# A nanobody against an MpsC domain protein

The nanobody studied here covers a surface of helices and adjoining loops, where exposed methionine and leucine side chains lie among charged ones. This surface belongs to the Na+-translocating membrane potential-generating system MpsC domain-containing protein from Thermoanaerobacteraceae. All structures and binding effects described are model predictions, and experiments might show otherwise.

Target sequence: MKGMLESKINEEMIKITKEAIGRGAEAAKTRICEDMIIVRLSKSLTHEERQIISTAEGKRLVKELRQLLDEILKPKFTEMIMRLTGCQVVGIYRDINPEKGEYVYLFILDKNLEEDLKSR

Starting nanobody: QVQLVESGGGLVQAGGSLRLSCAASGSVSNINYQGWYRQAPGKQRELVAAIMGRGKINYADSVKGRFTISRDNAKNTVYLQMNSLKPGDTAVYYCNLNAFDDDEFEEYWGQGTQVTVSS

The two are predicted to dock like this:
Amino acid sequence: MKGMLESKINEEMIKITKEAIGRGAEAAKTRICEDMIIVRLSKSLTHEERQIISTAEGKRLVKELRQLLDEILKPKFTEMIMRLTGCQVVGIYRDINPEKGEYVYLFILDKNLEEDLKSR
Amino acid sequence: QVQLVESGGGLVQAGGSLRLSCAASGSVSNINYQGWYRQAPGKQRELVAAIMGRGKINYADSVKGRFTISRDNAKNTVYLQMNSLKPGDTAVYYCNLNAFDDDEFEEYWGQGTQVTVSS
């Protein structure tokens, strides 16, 4: 149950990036742990981003761009987590590593989903 | 398997009301999520209202205070009461039902019902 749900969340994360901002993520890895869902999302730098990433200013600009695009994704990811888990999302923490093209999301739920899945 | 059938859509003037129904055919156990979504032409599907597995309800900000989601467990039917309709509510409305069954996640969607709000 947990592993199947983690895999479904991976698929939905990728689909949402493609549908909402045009270029989909290449991979997602999800772990459900207690009342938390941790997602590592891989979205490679574009060719244009790679040309500027080596400077401090370019790195900052790429991160800012991706942060703005992430504001579009955040409510969509939150809806998907609630839809797939049946849990309210009561907190979300995010960060972006622009050099690696990696996003990290931590969703805090209103109950211990890991234990709930064991009792099913 | 389970089929979801929406009904109750139609044409209504701004300020009017509609009640959408979503009936589930077939046997469904361990429902963890039921929701109404909408998609306007040229836009992405968005959540309108949902009932979580333990009964907690969520609404999109754009419909709070105007729309009400409810469920009749005896009829396996979920409703969306839509009051004070605006032209911006024009969309195809879809219902969704998700359940866990024998270590499988099952996701069902209806075919949609058109709601058109004229100014």

Residues are numbered sequentially along each chain, without an antibody numbering scheme. At the outset, the binder's CDR1 and CDR2 lie around target residues Met82 to Gln88, CDR3 reaches the target's N-terminal region, and the framework meets target Glu79 and Arg83. Each round alters the binder and is compared with the parent sequence, the best design up to that point.

## CDR2 and the target's N-terminus

In the first round, Met52Leu in CDR2 is predicted to strengthen binding. The methionine rests against target Met82 and Gly86, whereas the leucine lies against Gln88, and binder Asn58 now touches Met82. A shorter, branched hydrophobic side chain may fit this spot more neatly. The substitution enters the parent sequence.

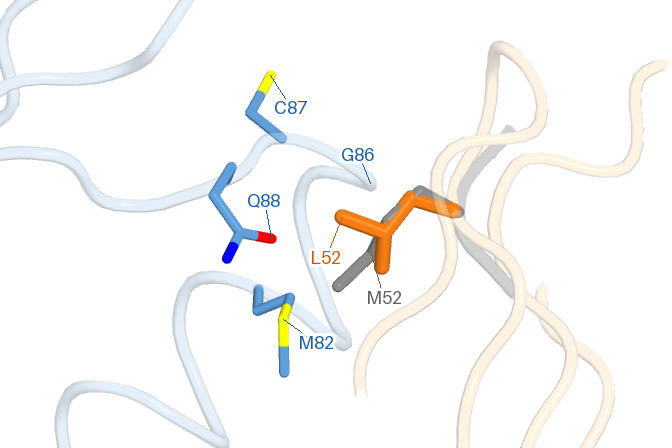
Met52Leu near target Met82, Gly86 and Gln88, with the old side chain gray, the new one orange and target residues blue. Here and below, any dashes link polar atoms that lie close in one sampled model; the description keeps to bonds found in a majority of the models.

Gly53Arg/Phe100Leu, spanning CDR2 and CDR3, is computed to be favorable. Gly53 offers a backbone hydrogen bond to target Gly86, while the arginine lays a long side chain against Gly86 and Arg120, despite the latter's like charge. Phe100 contacts target Met1, Leu5, Leu117 and Arg120, and the smaller leucine settles on Met1 and Met4. Binder Asn32 also comes to rest on target Thr85 and Gly86. Both substitutions are kept, though their contributions cannot be separated here.

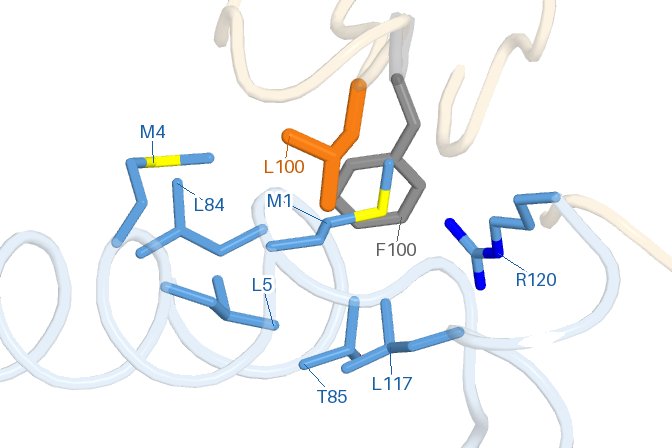
Phe100Leu among target Met1, Met4, Leu5, Leu117 and Arg120.

## Around target Met82, Arg83 and Gln88

Asn58Tyr in CDR2 is predicted to weaken binding. Both side chains touch target Met82, but only the asparagine hydrogen-bonds to Gln88. The ring apparently does not compensate for that polar contact, and Asn58 stays.

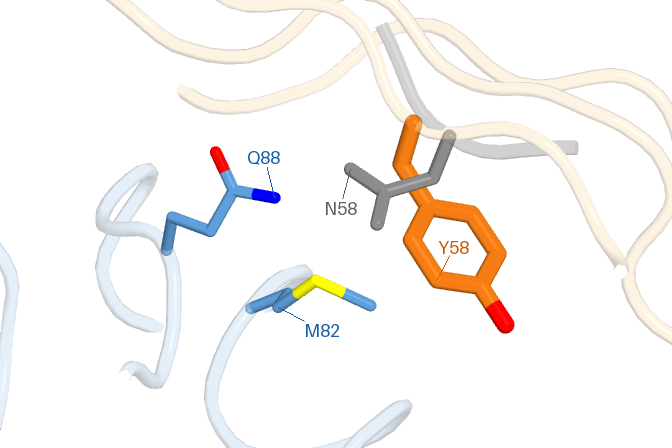
Asn58Tyr beside target Met82 and Gln88.

Asn96Pro, at the base of CDR3, is predicted to diminish binding greatly and is discarded. The asparagine only grazes target Arg83 and the proline makes no lasting contact, so the interface offers little explanation. Proline restricts the backbone and lacks an amide hydrogen, which may disturb the strand supporting the loop.

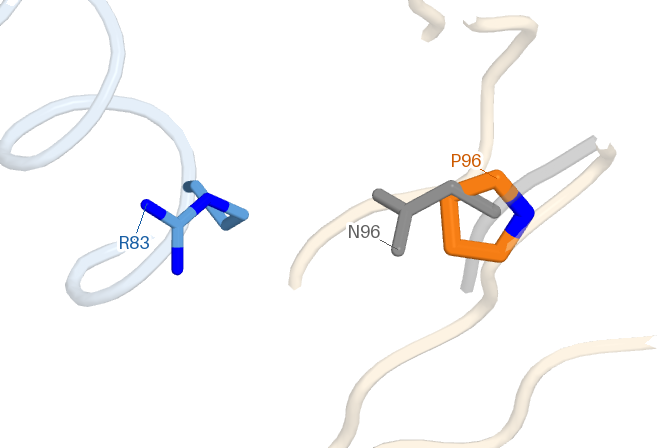
Asn96Pro near target Arg83.

The next round, Asn58Tyr/Leu100Ile, is computed to be unfavorable. Isoleucine preserves the leucine's contacts with target Met1 and Met4, but tyrosine again gives up the hydrogen bond to Gln88. Binder Asn32 also loses contact with target Thr85 and Gly86. Since the tyrosine is unfavorable alone, the isoleucine need not be responsible. Neither is adopted.

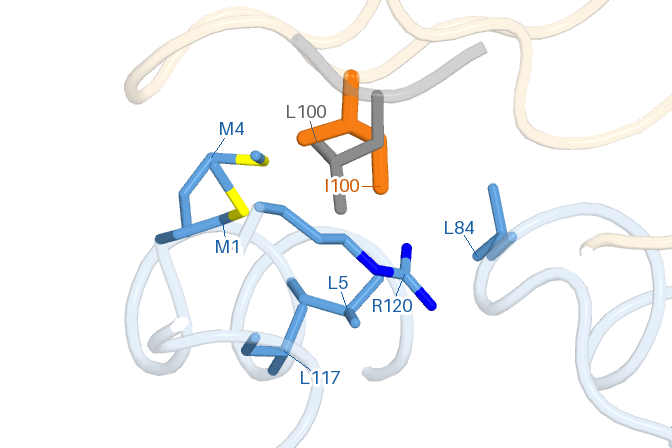
Leu100Ile with target Met1, Met4 and Leu5.

With Tyr33Met in CDR1, predicted binding is essentially unchanged. Methionine covers target Met82 and Arg83 as tyrosine does, suggesting that nonpolar bulk suffices without a ring. Binder Asn32 gains a hydrogen bond to the backbone of Arg83, while binder Glu107 loses its salt bridge to that residue. The parent sequence stands.

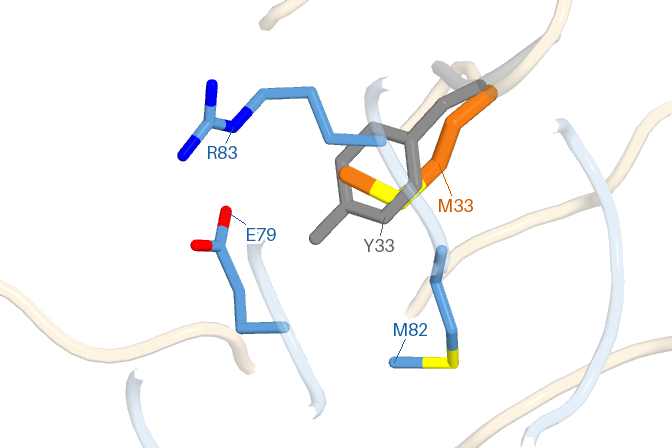
Tyr33Met against target Glu79, Met82 and Arg83.

Asn58Gly is predicted to weaken binding and is set aside. Removing the side chain removes both the contact with target Met82 and the hydrogen bond to Gln88, with nothing gained elsewhere. Added backbone flexibility may also carry a cost.

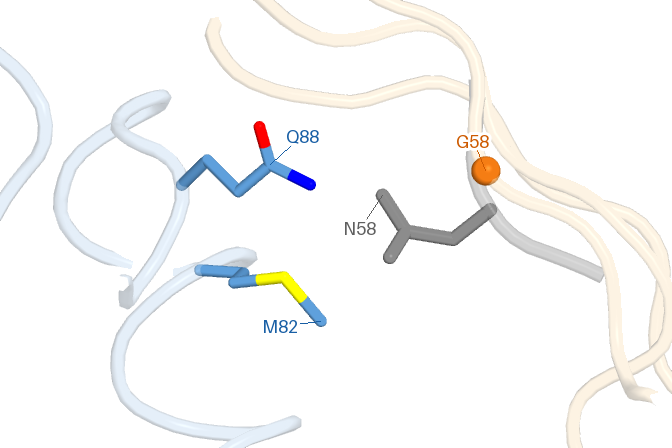
Asn58Gly beside target Met82 and Gln88.

Ile57Leu/Leu100Ile, in CDR2 and CDR3, is predicted to diminish binding. Ile57 has no stable target contact, whereas Leu57 hydrogen-bonds through its backbone to target Gln88. At position 100, however, isoleucine leaves Met1 and only brushes Met4, and binder Asp103 also loses Met1. A looser hold on the N-terminus may outweigh the new bond, although neither substitution is tested alone. The pair is dropped.

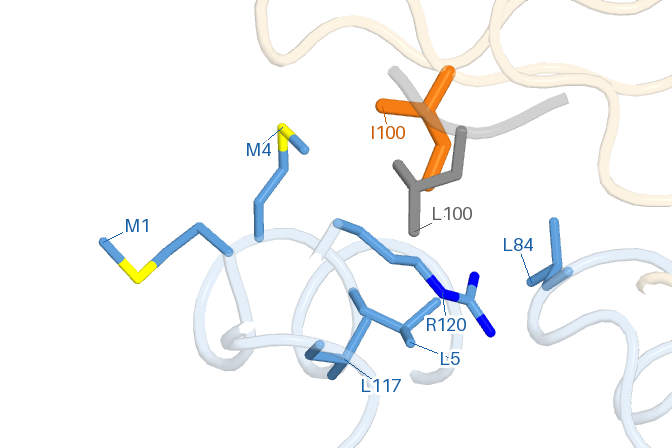
Leu100Ile with target Met1, Met4, Leu5 and Leu84.

## Along CDR3

Glu106Leu makes no appreciable difference to predicted binding. Neither residue engages the target, so exchanging a charge for a hydrophobic group has little to act on. Glu106 remains.

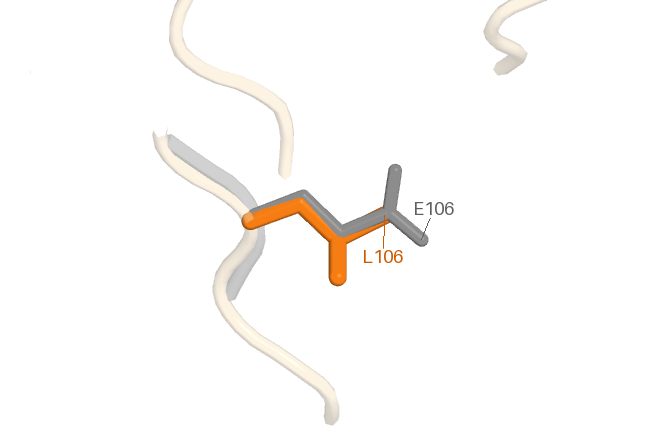
Glu106Leu, with no target residue close enough to be drawn.

Asp101Glu is likewise computed to be neutral and is not retained. It lengthens the side chain and conserves the charge, but neither version makes steady contact with the target.

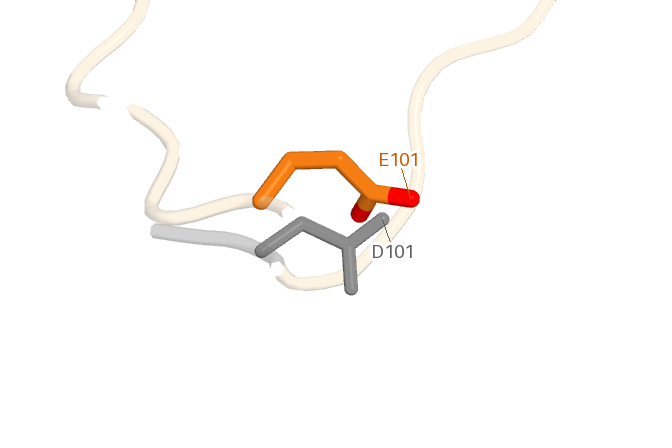
Asp101Glu, with no target residue near enough to show.

## The CDR2 face and its neighbors

Tyr33Met/Arg54Tyr/Ile57Leu/Asn58Tyr, across CDR1 and CDR2, is predicted to boost binding. Arg54 forms a salt bridge with target Asp116 but sits close to the positive Lys111. Tyrosine lies against both and hydrogen-bonds to Asp116, plausibly relieving the repulsion. Met33 keeps the contacts with target Met82 and Arg83, and binder Lys56 gains a salt bridge to target Asp110.

Tyr58 again touches Met82 without bonding to Gln88, but the backbone of Leu57 now supplies a bond to that glutamine. This may explain why a substitution that is unfavorable alone is tolerated here. No single change can be credited, and all four pass into the parent sequence.

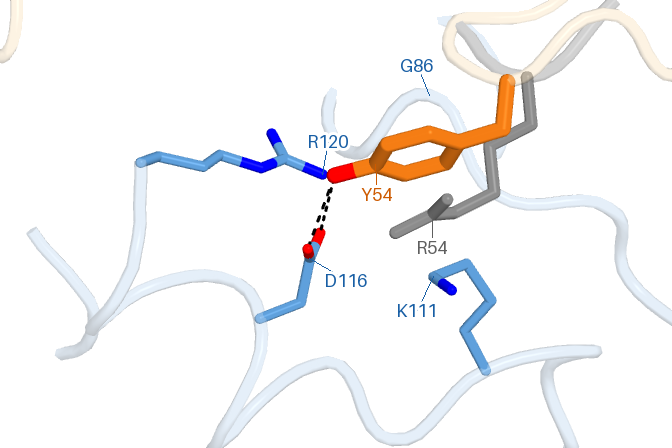
Arg54Tyr near target Lys111, Asp116 and Arg120.

Tyr58Asp leaves predicted binding about level. Aspartate maintains the contact with target Met82 and restores a side-chain hydrogen bond to Gln88. With Leu57 bonding to Gln88 in the parent sequence, another partner may add little. Tyr58 is retained.

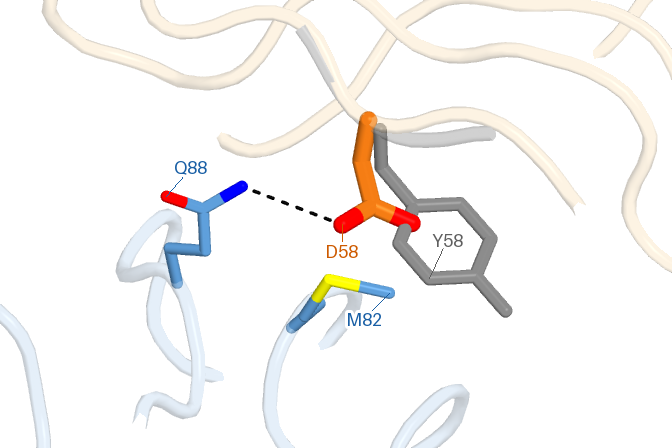
Tyr58Asp beside target Met82 and Gln88.

The reversion Leu100Phe is computed to be neutral, and leucine stays. Both residues contact target Met1 and Met4. Binder Asp103 gains a hydrogen bond to the Met1 backbone, while binder Phe105 loses Met4. This equivalence hints that Arg53 drives the gain in the second round, although the surrounding sequence has since changed.

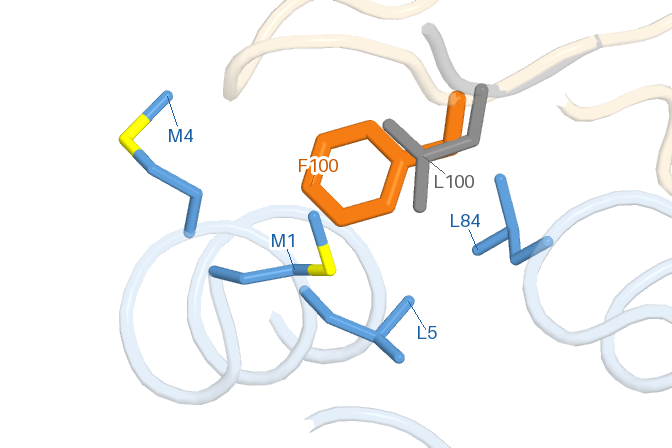
Leu100Phe with target Met1, Met4, Leu5 and Leu84.

For Tyr54Ser/Glu106Tyr, the prediction is little change in binding. Serine gives up the tyrosine's contacts with target Lys111 and Asp116 and only skims Gly86 and Asp110. Binder Arg53 forms a salt bridge with Asp116, perhaps compensating, while position 106 still has no target partner. The parent sequence is unaltered.

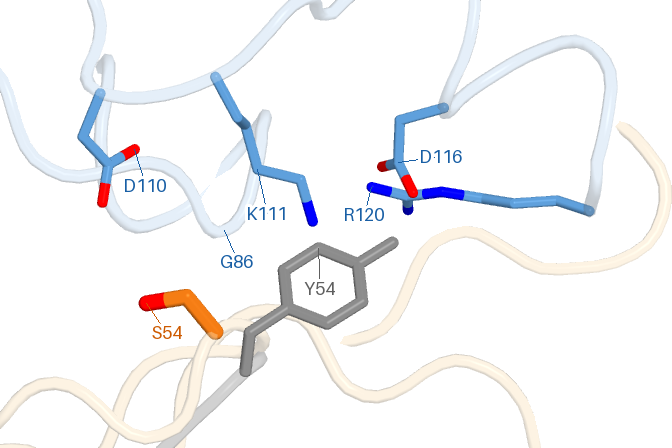
Tyr54Ser near target Gly86, Asp110, Lys111 and Asp116.

Leu52His is predicted to weaken binding sharply and is rejected. Leucine in this parent sequence touches target Met82 and Gln88. Histidine instead lies against Thr85 and Gly86 and hydrogen-bonds to the Thr85 backbone. Binder Asn32 loses its contacts with those two residues and its bond to the Arg83 backbone. The polar ring seems to abandon a hydrophobic contact and displace a useful neighbor.

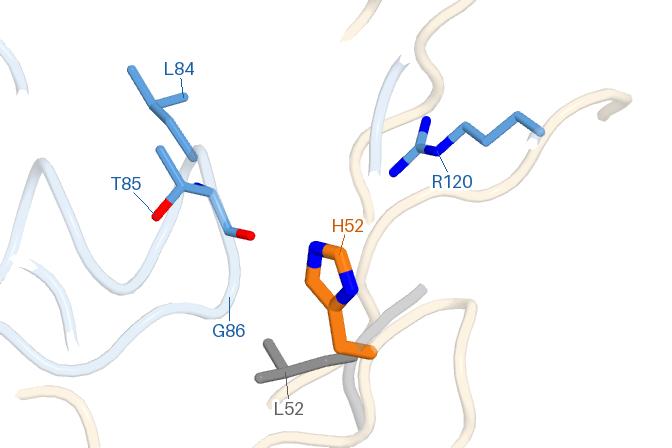
Leu52His near target Leu84, Thr85, Gly86 and Arg120, with the old binder laid onto the new pose.

Ser29Thr/Tyr54Gly/Leu100Ile/Asp101Glu, involving all three CDRs, has no clear effect on predicted binding. Positions 29 and 101 lack steady target contacts before and after. Glycine forfeits target Lys111 and Asp116, and isoleucine loses Met1 and Met4, while binder Leu52 picks up Gly86. The contacts do not explain why these losses cost so little. None of the substitutions is kept.

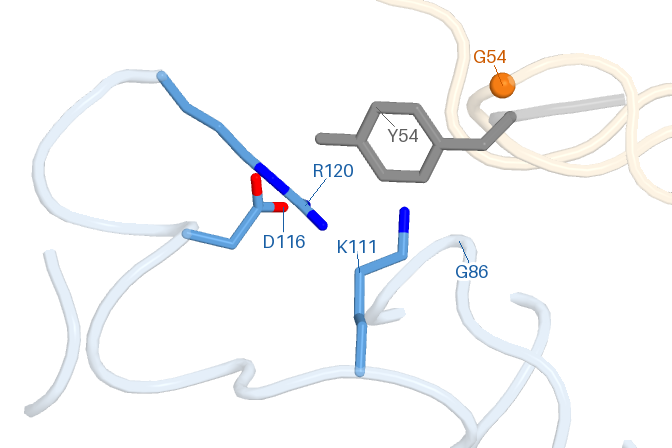
Tyr54Gly near target Gly86, Lys111, Asp116 and Arg120.

## The whole interface

The best design arises in the eleventh round and carries Tyr33Met/Met52Leu/Gly53Arg/Arg54Tyr/Ile57Leu/Asn58Tyr/Phe100Leu. It is predicted to bind far more strongly than the starting nanobody, and its interface is modelled with confidence.

Final nanobody: QVQLVESGGGLVQAGGSLRLSCAASGSVSNINMQGWYRQAPGKQRELVAAILRYGKLYYADSVKGRFTISRDNAKNTVYLQMNSLKPGDTAVYYCNLNALDDDEFEEYWGQGTQVTVSS

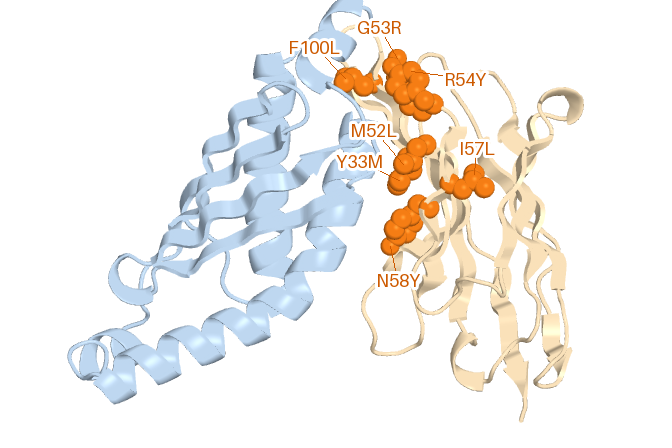
The final complex, with the target pale blue, the binder pale orange and side chains that differ from the start as orange spheres.

The predictions favor a binder centered on the target stretch from Met82 to Gln88. Leucine suits binder position 52, tyrosine or methionine suits 33, and Asn32 bonds to the target backbone nearby. Arginine at 53, gained as part of a pair, lies along target Gly86 and Arg120. Position 58 appears to need a side chain that reaches Met82, with a hydrogen bond to Gln88 from either that side chain or the backbone of 57.

Toward the edges, leucine or phenylalanine at binder position 100 covers the target's N-terminal methionines, with Phe105 alongside. Position 54 accepts several uncharged residues, and 101 and 106 tolerate the changes tried. Binder Tyr37 and Leu47 meet target Glu79, and binder Gln44 bonds to target Glu19 and Lys76, but their importance is untested. The predictions argue most strongly against histidine at 52 and proline at 96, and also against glycine or tyrosine at 58 when nothing else bonds to target Gln88.